# Side-chain swaps in a minibinder against a PepSY domain-containing protein

The target is a PepSY domain-containing protein from *Acaryochloris marina*.

Target sequence: MSSPKTHCIDCNVEILQSTYDYNCGYCGKCYKREIRKDALKKANLNANKAIEIAEKHLYGEQVGKLDADHVYFDYNERDGGRWVVSVSFGWENTDPDRFFVIIDDESEEVDIPQVL

Starting binder sequence: NKIYRMLKRVKNPTEKQYKDLRVILRVMYGLTDNQVDKIIELKRKSSGDMTEIYLYLIKILNQ

Folding the sequences together gives this model.
């Protein structure tokens, strides 16, 4: 027989009681959203600024827009805040299929990992 | 298995590559700090043998 079930406090989707207990009342999707919202409270920059910094690094003074498919903010006490601008190459069946621009939230230093 | 392939591509990561890897594992793949720490521990000691990393990835992805 199935495990006890309940509902996400935000979107009301049916979830296991264990999921509810581990995620402070949220389903997985809503929990990740709440964690990201909490991290953003600590950010010095914002998503638009992170994209601007990435564009300037990649294009310099040229007129160019970065078609980022996702912009993430990561925070932890060990490493501080980092912005991750994810850009898909747009080609099918590539590995890797994207590149990342990582921006330090405090210093604005840019790093582009080559083999990820 | 994208995590596995990413880890396999970088045979002897520099400390900078490990720092980048931590961020990507956390934000793109949603791993916890403990899971990331374990993956990096296993990668540091692997010397190219991906067996322990593979087994750990199966364990955490089945949770």
């Amino acid at each position: 027989m199935s495990s006890p079930k309940t509902h996400c406090i935000d979107c009301n989707v049916e979830i296991l009681q264990s999921t509810y207990d581990y995620n402070c009342g949220y389903c997985g999707k809503c929990y990740k959203r709440e964690i990201r919202k909490d991290a953003l409270k600590k950010a010095n920059l914002n998503a638009n600024k992170a994209i601007e910094i990435a564009e300037k690094h990649l294009y310099g003074e040229q007129v160019g827009k970065l078609d980022a498919d996702h912009v993430y903010f990561d925070y932890n006490e060990r490493d501080g805040g980092r912005w991750v601008v994810s850009v898909s190459f747009g080609w099918e069946n590539t590995d890797p299929d994207r590149f990342f621009v990582i921006i330090d939230d405090e210093s604005e230093e840019v790093d582009i990992p080559q083999v990820l | 298995n994208k995590i596995y392939r990413m880890l396999k591509r970088v045979k002897n990561p520099t400390e900078k590559q490990y720092k980048d890897l931590r961020v990507i594992l956390r934000v793109m793949y949603g791993l916890t700090d403990n899971q990331v720490d374990k993956i990096i521990e296993l990668k540091r000691k692997s010397s190219g043998d991906m067996t322990e990393i593979y087994l750990y990835l199966i364990k955490i992805l089945n949770q």

All structures and effects on binding described here are computed, not measured.

## Trial 1: R5H + R22S + V23R

The binder's Arg5, in helix 1, forms a salt bridge with target Asp95. In helix 2, Arg22 lies near the like-charged target Arg78, and Val23 rests against target Asp74 and Arg82.

In the modelled complex, this variant binds less favorably than the starting design. It has no reliable placement, so its contacts are unknown. Histidine may give up the salt bridge, and the new arginine may repel target Arg82, but the swaps cannot be judged separately.

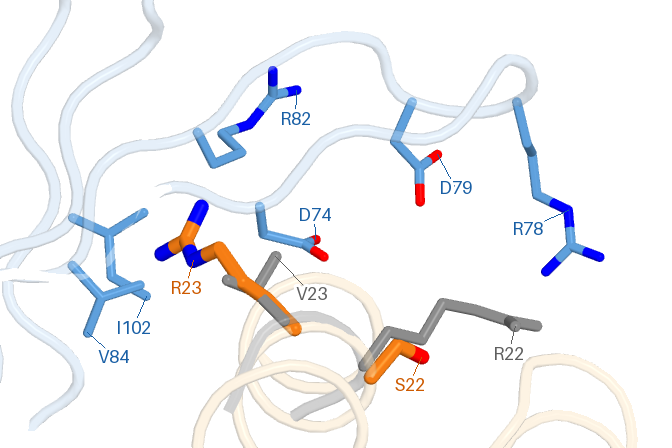
V23R and R22S, overlaid on the earlier pose near target Asp74, Arg78 and Arg82, with old side chains gray, new ones orange and target residues blue. Only one of the repeated predictions is pictured each time, with dashes for its possible hydrogen bonds; the text counts only contacts that most of the models share.

## Trial 2: D20S + V23T + R26Q

In helix 2, binder Asp20 touches target Ile102 and Pro113, close to the like-charged Asp111. Binder Val23 meets target Asp74 and Arg82, while binder Arg26 forms a salt bridge with target Asp74 and a hydrogen bond to the Tyr75 backbone.

With these swaps in place, predicted binding is weaker than for the starting design. The binding geometry is uncertain. Losing the charge at position 26 or making position 23 more polar could each contribute.

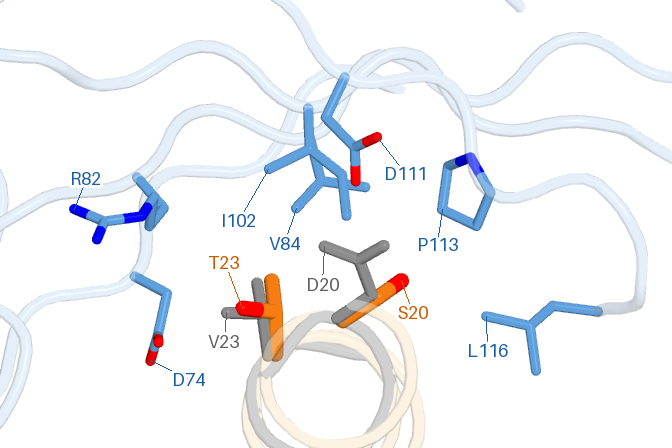
D20S and V23T, overlaid on the earlier pose near target Asp74, Arg82, Ile102 and Asp111.

## Trial 3: R9K

Binder Arg9, in helix 1, forms a salt bridge with target Asp95 and lies against Pro96 and Val115, all in target loops.

R9K likely makes the design a looser binder, by prediction, and no dependable pose emerges. Lysine keeps the positive charge, so this site may also need arginine's reach and its flat guanidinium group, which can donate several hydrogen bonds at once.

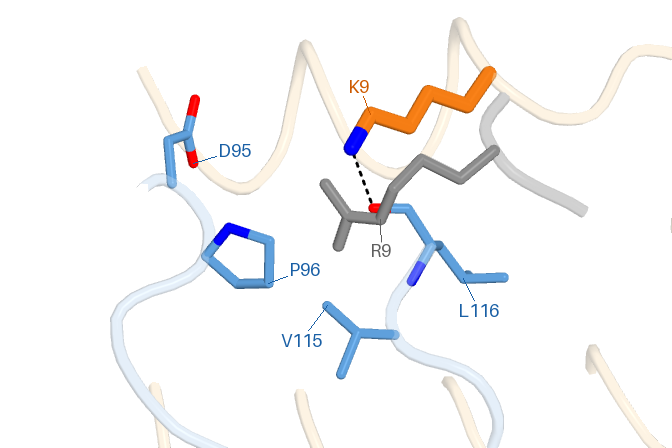
R9K beside target Asp95, Pro96 and Val115.

## Trial 4: R9N

The same binder arginine, which links target Asp95 with Pro96 and Val115, becomes a short, neutral amide.

After R9N, the binder is predicted to hold the target more loosely than the starting design does. Its position is unresolved. Asparagine offers neither charge nor reach, and together with the lysine result this suggests a preference for arginine itself.

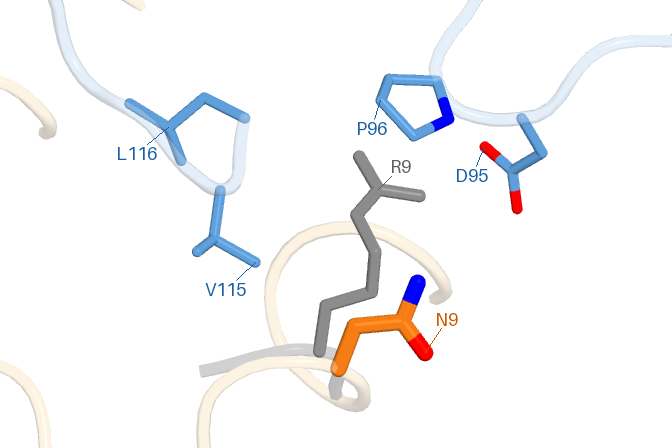
R9N, overlaid on the earlier pose near target Asp95, Pro96 and Val115.

## Trial 5: R26N

Binder Arg26 reaches from helix 2 to a target strand, pairing with Asp74 and hydrogen bonding to the backbone of Tyr75.

Under R26N, computed affinity goes down, and the complex has no well-defined arrangement. Asparagine cannot form a salt bridge and is probably too short to reach that backbone. The glutamine in trial 2 also removed this charge.

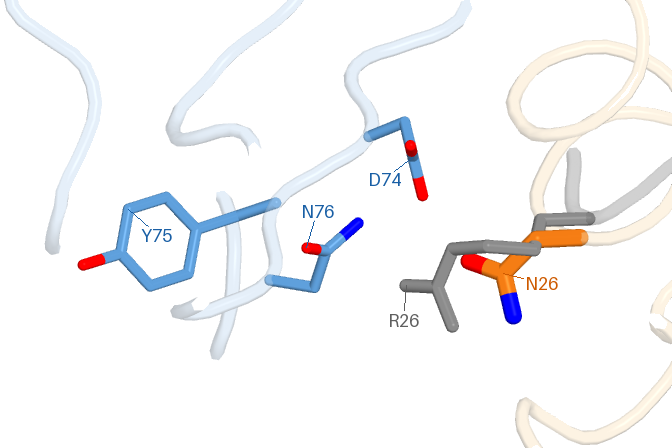
R26N, overlaid on the earlier pose near target Asp74, Tyr75 and Asn76.

## Trial 6: R5I + D20F + R22K

Binder Arg5 pairs with target Asp95. Binder Asp20 sits against target Ile102 and Pro113 near Asp111, and binder Arg22 is close to target Arg78.

The modelled variant binds less favorably than the starting design, with no trustworthy contacts to inspect. Isoleucine cannot keep the salt bridge, phenylalanine adds bulk, and lysine leaves the like-charge pairing unrelieved. Which of these matters is unclear.

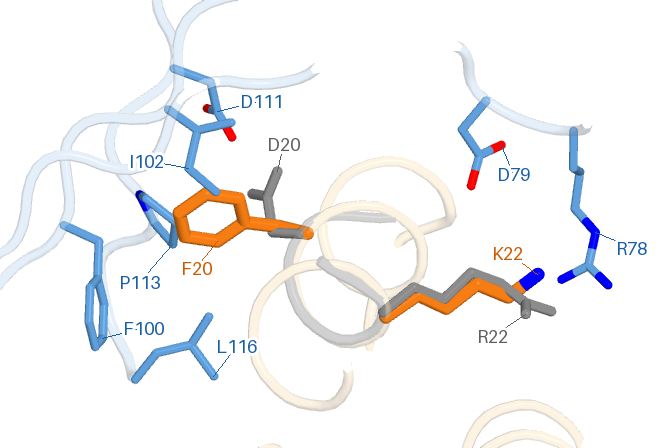
D20F and R22K, overlaid on the earlier pose near target Arg78, Ile102, Asp111 and Pro113.

## Trial 7: V23N

Binder Val23 faces the target's strands, touching Asp74 and Arg82.

With V23N in place, binding is expected to be weaker than for the starting design. The binder finds no clear seat. Although those target neighbors are charged, the nonpolar Val84 and Ile102 lie nearby, so an amide may shed water here without gaining good hydrogen bonds. Asparagine is also a poor helix former.

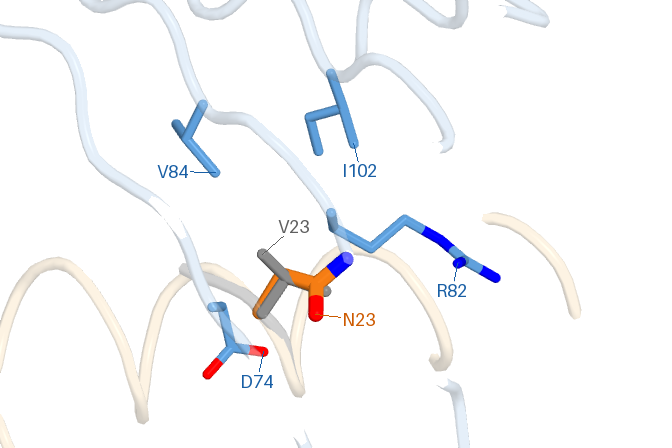
V23N, overlaid on the earlier pose near target Asp74, Arg82, Val84 and Ile102.

## Trial 8: R5L + L21A + V27H

Binder Arg5 pairs with target Asp95. In helix 2, Leu21 only grazes target Leu116, while Val27 nestles against target Tyr72, Asp74 and Val84.

These swaps likely make a looser binder, according to a prediction that leaves the pose in doubt. A salt-bridging charge is removed, a nonpolar side chain is trimmed, and a polar ring replaces a compact valine. Any of them could be responsible.

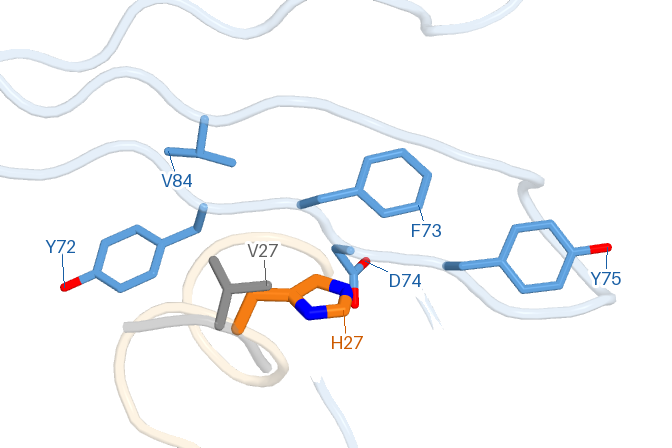
V27H, overlaid on the earlier pose near target Tyr72, Asp74 and Val84.

## Trial 9: D20N

Binder Asp20 touches target Ile102 and Pro113, with its negative charge near target Asp111. Asparagine has nearly the same shape but no charge.

After D20N, the binder's predicted hold is looser than the starting design's, and its placement is unreliable. Removing a repulsion might seem helpful, so the original contacts do not explain this result.

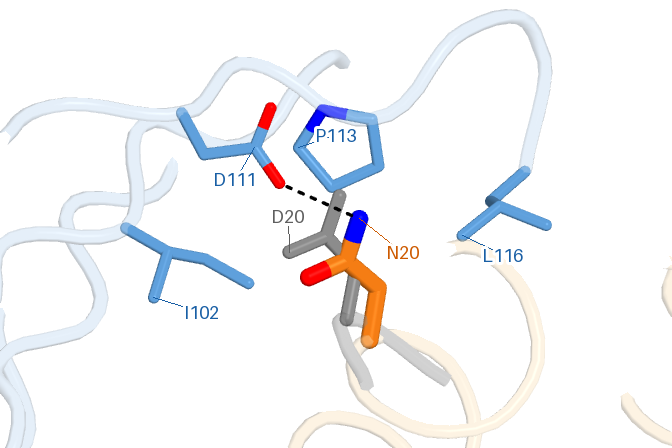
D20N beside target Ile102, Asp111 and Pro113.

## Trial 10: D20F

Binder Asp20 now becomes phenylalanine with no accompanying swap, offering a nonpolar ring to its target neighbors Ile102 and Pro113.

Under D20F, predicted affinity goes down, again without a settled pose. Bulk alone cannot account for the results here, since the similarly sized asparagine also loses ground. The aspartate itself may matter, perhaps by balancing the positive side chains around it on the binder.

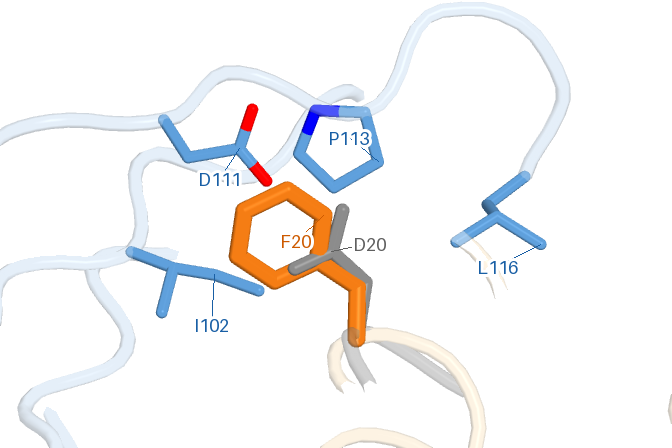
D20F, overlaid on the earlier pose near target Ile102, Asp111 and Pro113.

## Trial 11: K19R + V23L + K59E

Binder Lys19, in helix 2, lies near the like-charged target Arg82, and binder Val23 touches target Asp74 and Arg82. Binder Lys59, in helix 4, has no lasting target contact.

In the modelled complex, this variant binds far more favorably than the starting design. It becomes the best design so far, and all three swaps carry forward.

Binder Leu23 keeps valine's partners and also reaches target Val84 and Ile102. Binder Arg19 remains near target Arg82, and Glu59 stays off the interface. The pose shifts, bringing binder Ile24 against target Val84. Binder Arg9 gains a hydrogen bond to the backbone of target Val115, and the backbone of binder Val27 gains one to target Arg36. Leucine filling a nonpolar patch is a plausible explanation, though none of these swaps is tested alone.

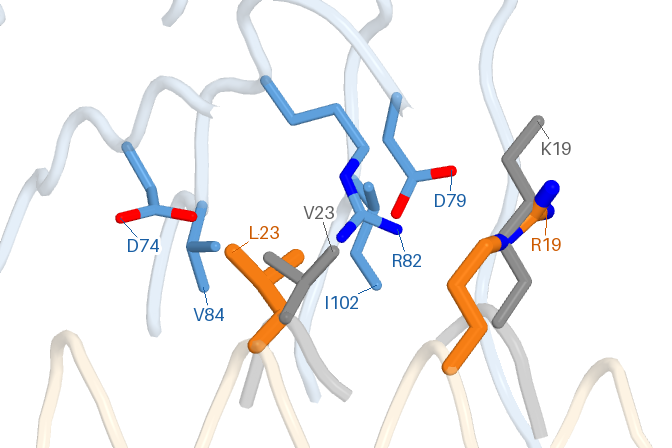
V23L and K19R beside target Asp74, Asp79, Arg82, Val84 and Ile102.

## Trial 12: I24R

Binder Ile24, in helix 2, lies against Val84 and Phe100 on the target's strands.

With I24R in place, predicted binding is much weaker than for the best design so far. No credible pose results. Arginine probably buries a charge against a hydrophobic surface, and the nearby target Arg98 could repel it.

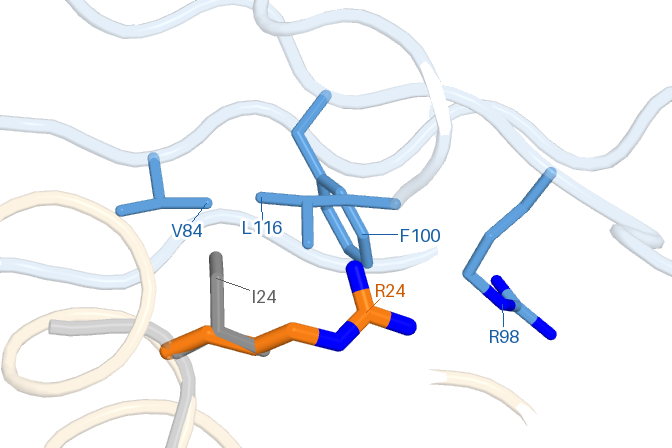
I24R, overlaid on the earlier pose near target Val84, Arg98 and Phe100.

## Trial 13: L23M

Binder Leu23 fits among target Asp74, Arg82, Val84 and Ile102. Methionine is also nonpolar and similar in volume.

L23M likely makes a far looser binder than the best design so far, and the predicted placement becomes uncertain. Hydrophobicity alone seems insufficient. Leucine's branched end may fill this space in a way that a flexible, unbranched chain cannot.

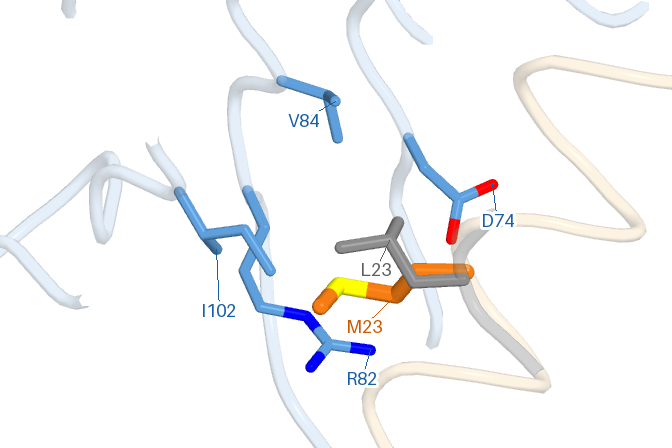
L23M, overlaid on the earlier pose near target Asp74, Arg82, Val84 and Ile102.

## Trial 14: K16E + R19N + V27F

In helix 2, binder Lys16 forms a salt bridge with target Asp111, and binder Arg19 sits near target Arg82. Binder Val27 touches target Tyr72, Asp74 and Val84, and its backbone hydrogen bonds to target Arg36.

After these swaps, the binder is expected to hold on much more loosely than the best design so far. Its contacts cannot be established. Glutamate may turn an attraction into a repulsion, and phenylalanine may crowd valine's site, but their effects are entangled with that of R19N.

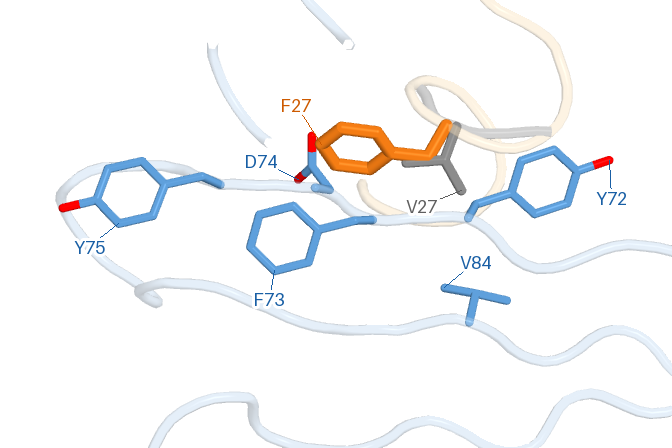
V27F, overlaid on the earlier pose near target Tyr72, Asp74 and Val84.

## Trial 15: V10F

Binder Val10, in the loop following helix 1, touches target Val115.

Under V10F, computed affinity falls sharply from that of the best design so far. Binder Phe10 leans on target Leu116 instead. Binder Arg9 loses its hydrogen bond to the target Val115 backbone, binder Leu21 loses touch with target Leu116, and binder Ile24 parts from target Val84. The larger ring appears to gain its contact by disturbing the surrounding fit.

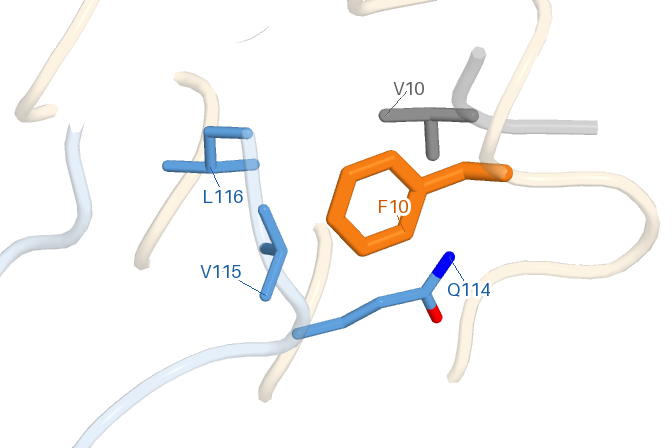
V10F beside target Gln114, Val115 and Leu116.

## Trial 16: D20W + R22K + L23W

Binder Asp20 touches target Ile102 and Pro113 near Asp111, and binder Leu23 meets target Asp74, Arg82, Val84 and Ile102. Binder Arg22 has no persistent target contact in this design.

The modelled variant binds far less favorably than the best design so far and lacks a convincing pose. Two tryptophans a helical turn apart may hold helix 2 away from the target. No swap is isolated, though smaller replacements at positions 20 and 23 have also been unfavorable.

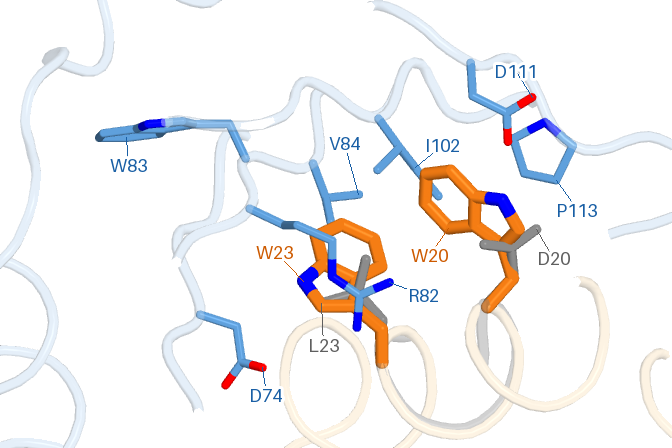
D20W and L23W, overlaid on the earlier pose near target Arg82, Val84, Ile102 and Pro113.

## Trial 17: I3M

Binder Ile3, in helix 1, makes no sustained contact with the target.

With I3M in place, predicted binding is stronger than for the best design so far, and the swap is kept. Met3 also stays clear of the target, while binder Asp20 loses its contact with target Ile102. The contacts do not explain the gain, which may arise indirectly within the binder.

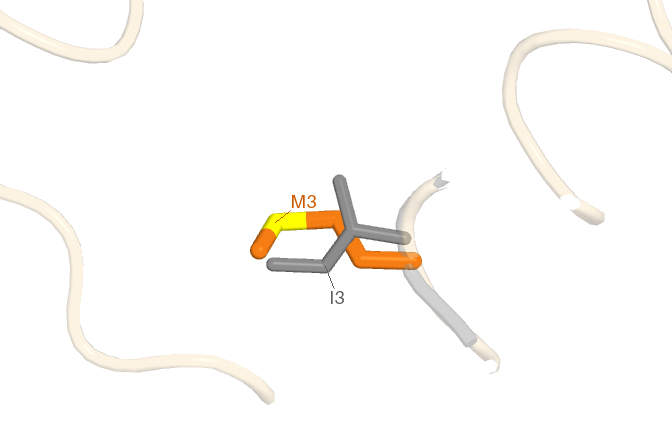
I3M, with no target residue close enough to be drawn.

## What this target wants from a binder

The best design overall carries I3M + K19R + V23L + K59E. It is predicted to bind far better than the starting design, with a confidently modelled interface.

Final binder sequence: NKMYRMLKRVKNPTEKQYRDLRLILRVMYGLTDNQVDKIIELKRKSSGDMTEIYLYLIEILNQ

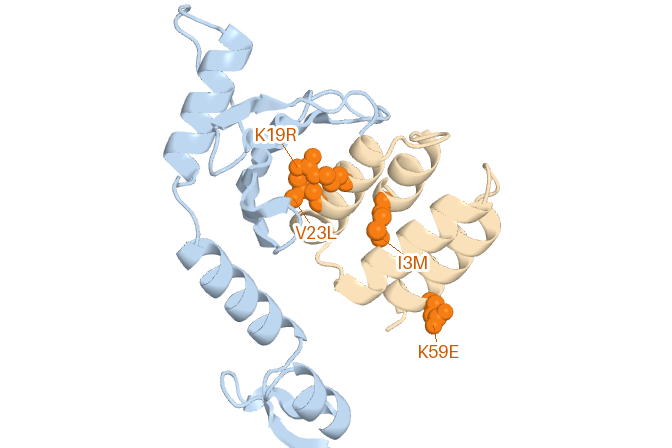
The final complex, with the target pale blue, the binder pale orange and side chains that differ from the start as orange spheres.

The predictions favor a closely fitted nonpolar face on helix 2, laid across the target's strands. Binder Leu23 covers target Val84 and Ile102, and binder Ile24 meets target Val84 and Phe100. Binder Val27 and the untested Met28 extend this face toward target Tyr72. Shape seems to count as much as hydrophobicity, since even methionine is a poor substitute for Leu23.

Around that face, the predictions favor long, positive side chains opposite the target's aspartates. Single swaps support binder Arg9, which pairs with target Asp95 and hydrogen bonds to the Val115 and Leu116 backbone, and binder Arg26, which pairs with target Asp74. Binder Lys2, Arg5 and Lys16 form salt bridges with target Asp97, Asp95 and Asp111, respectively, although their individual worth is untested.

The predictions argue against a charge at binder position 24, a polar or oversized side chain at 23, a bulky ring at 10, and shortening the arginines at 9 and 26. They also favor keeping binder Asp20 despite the nearby target Asp111, so a close pair of like charges is not automatically a flaw to remove.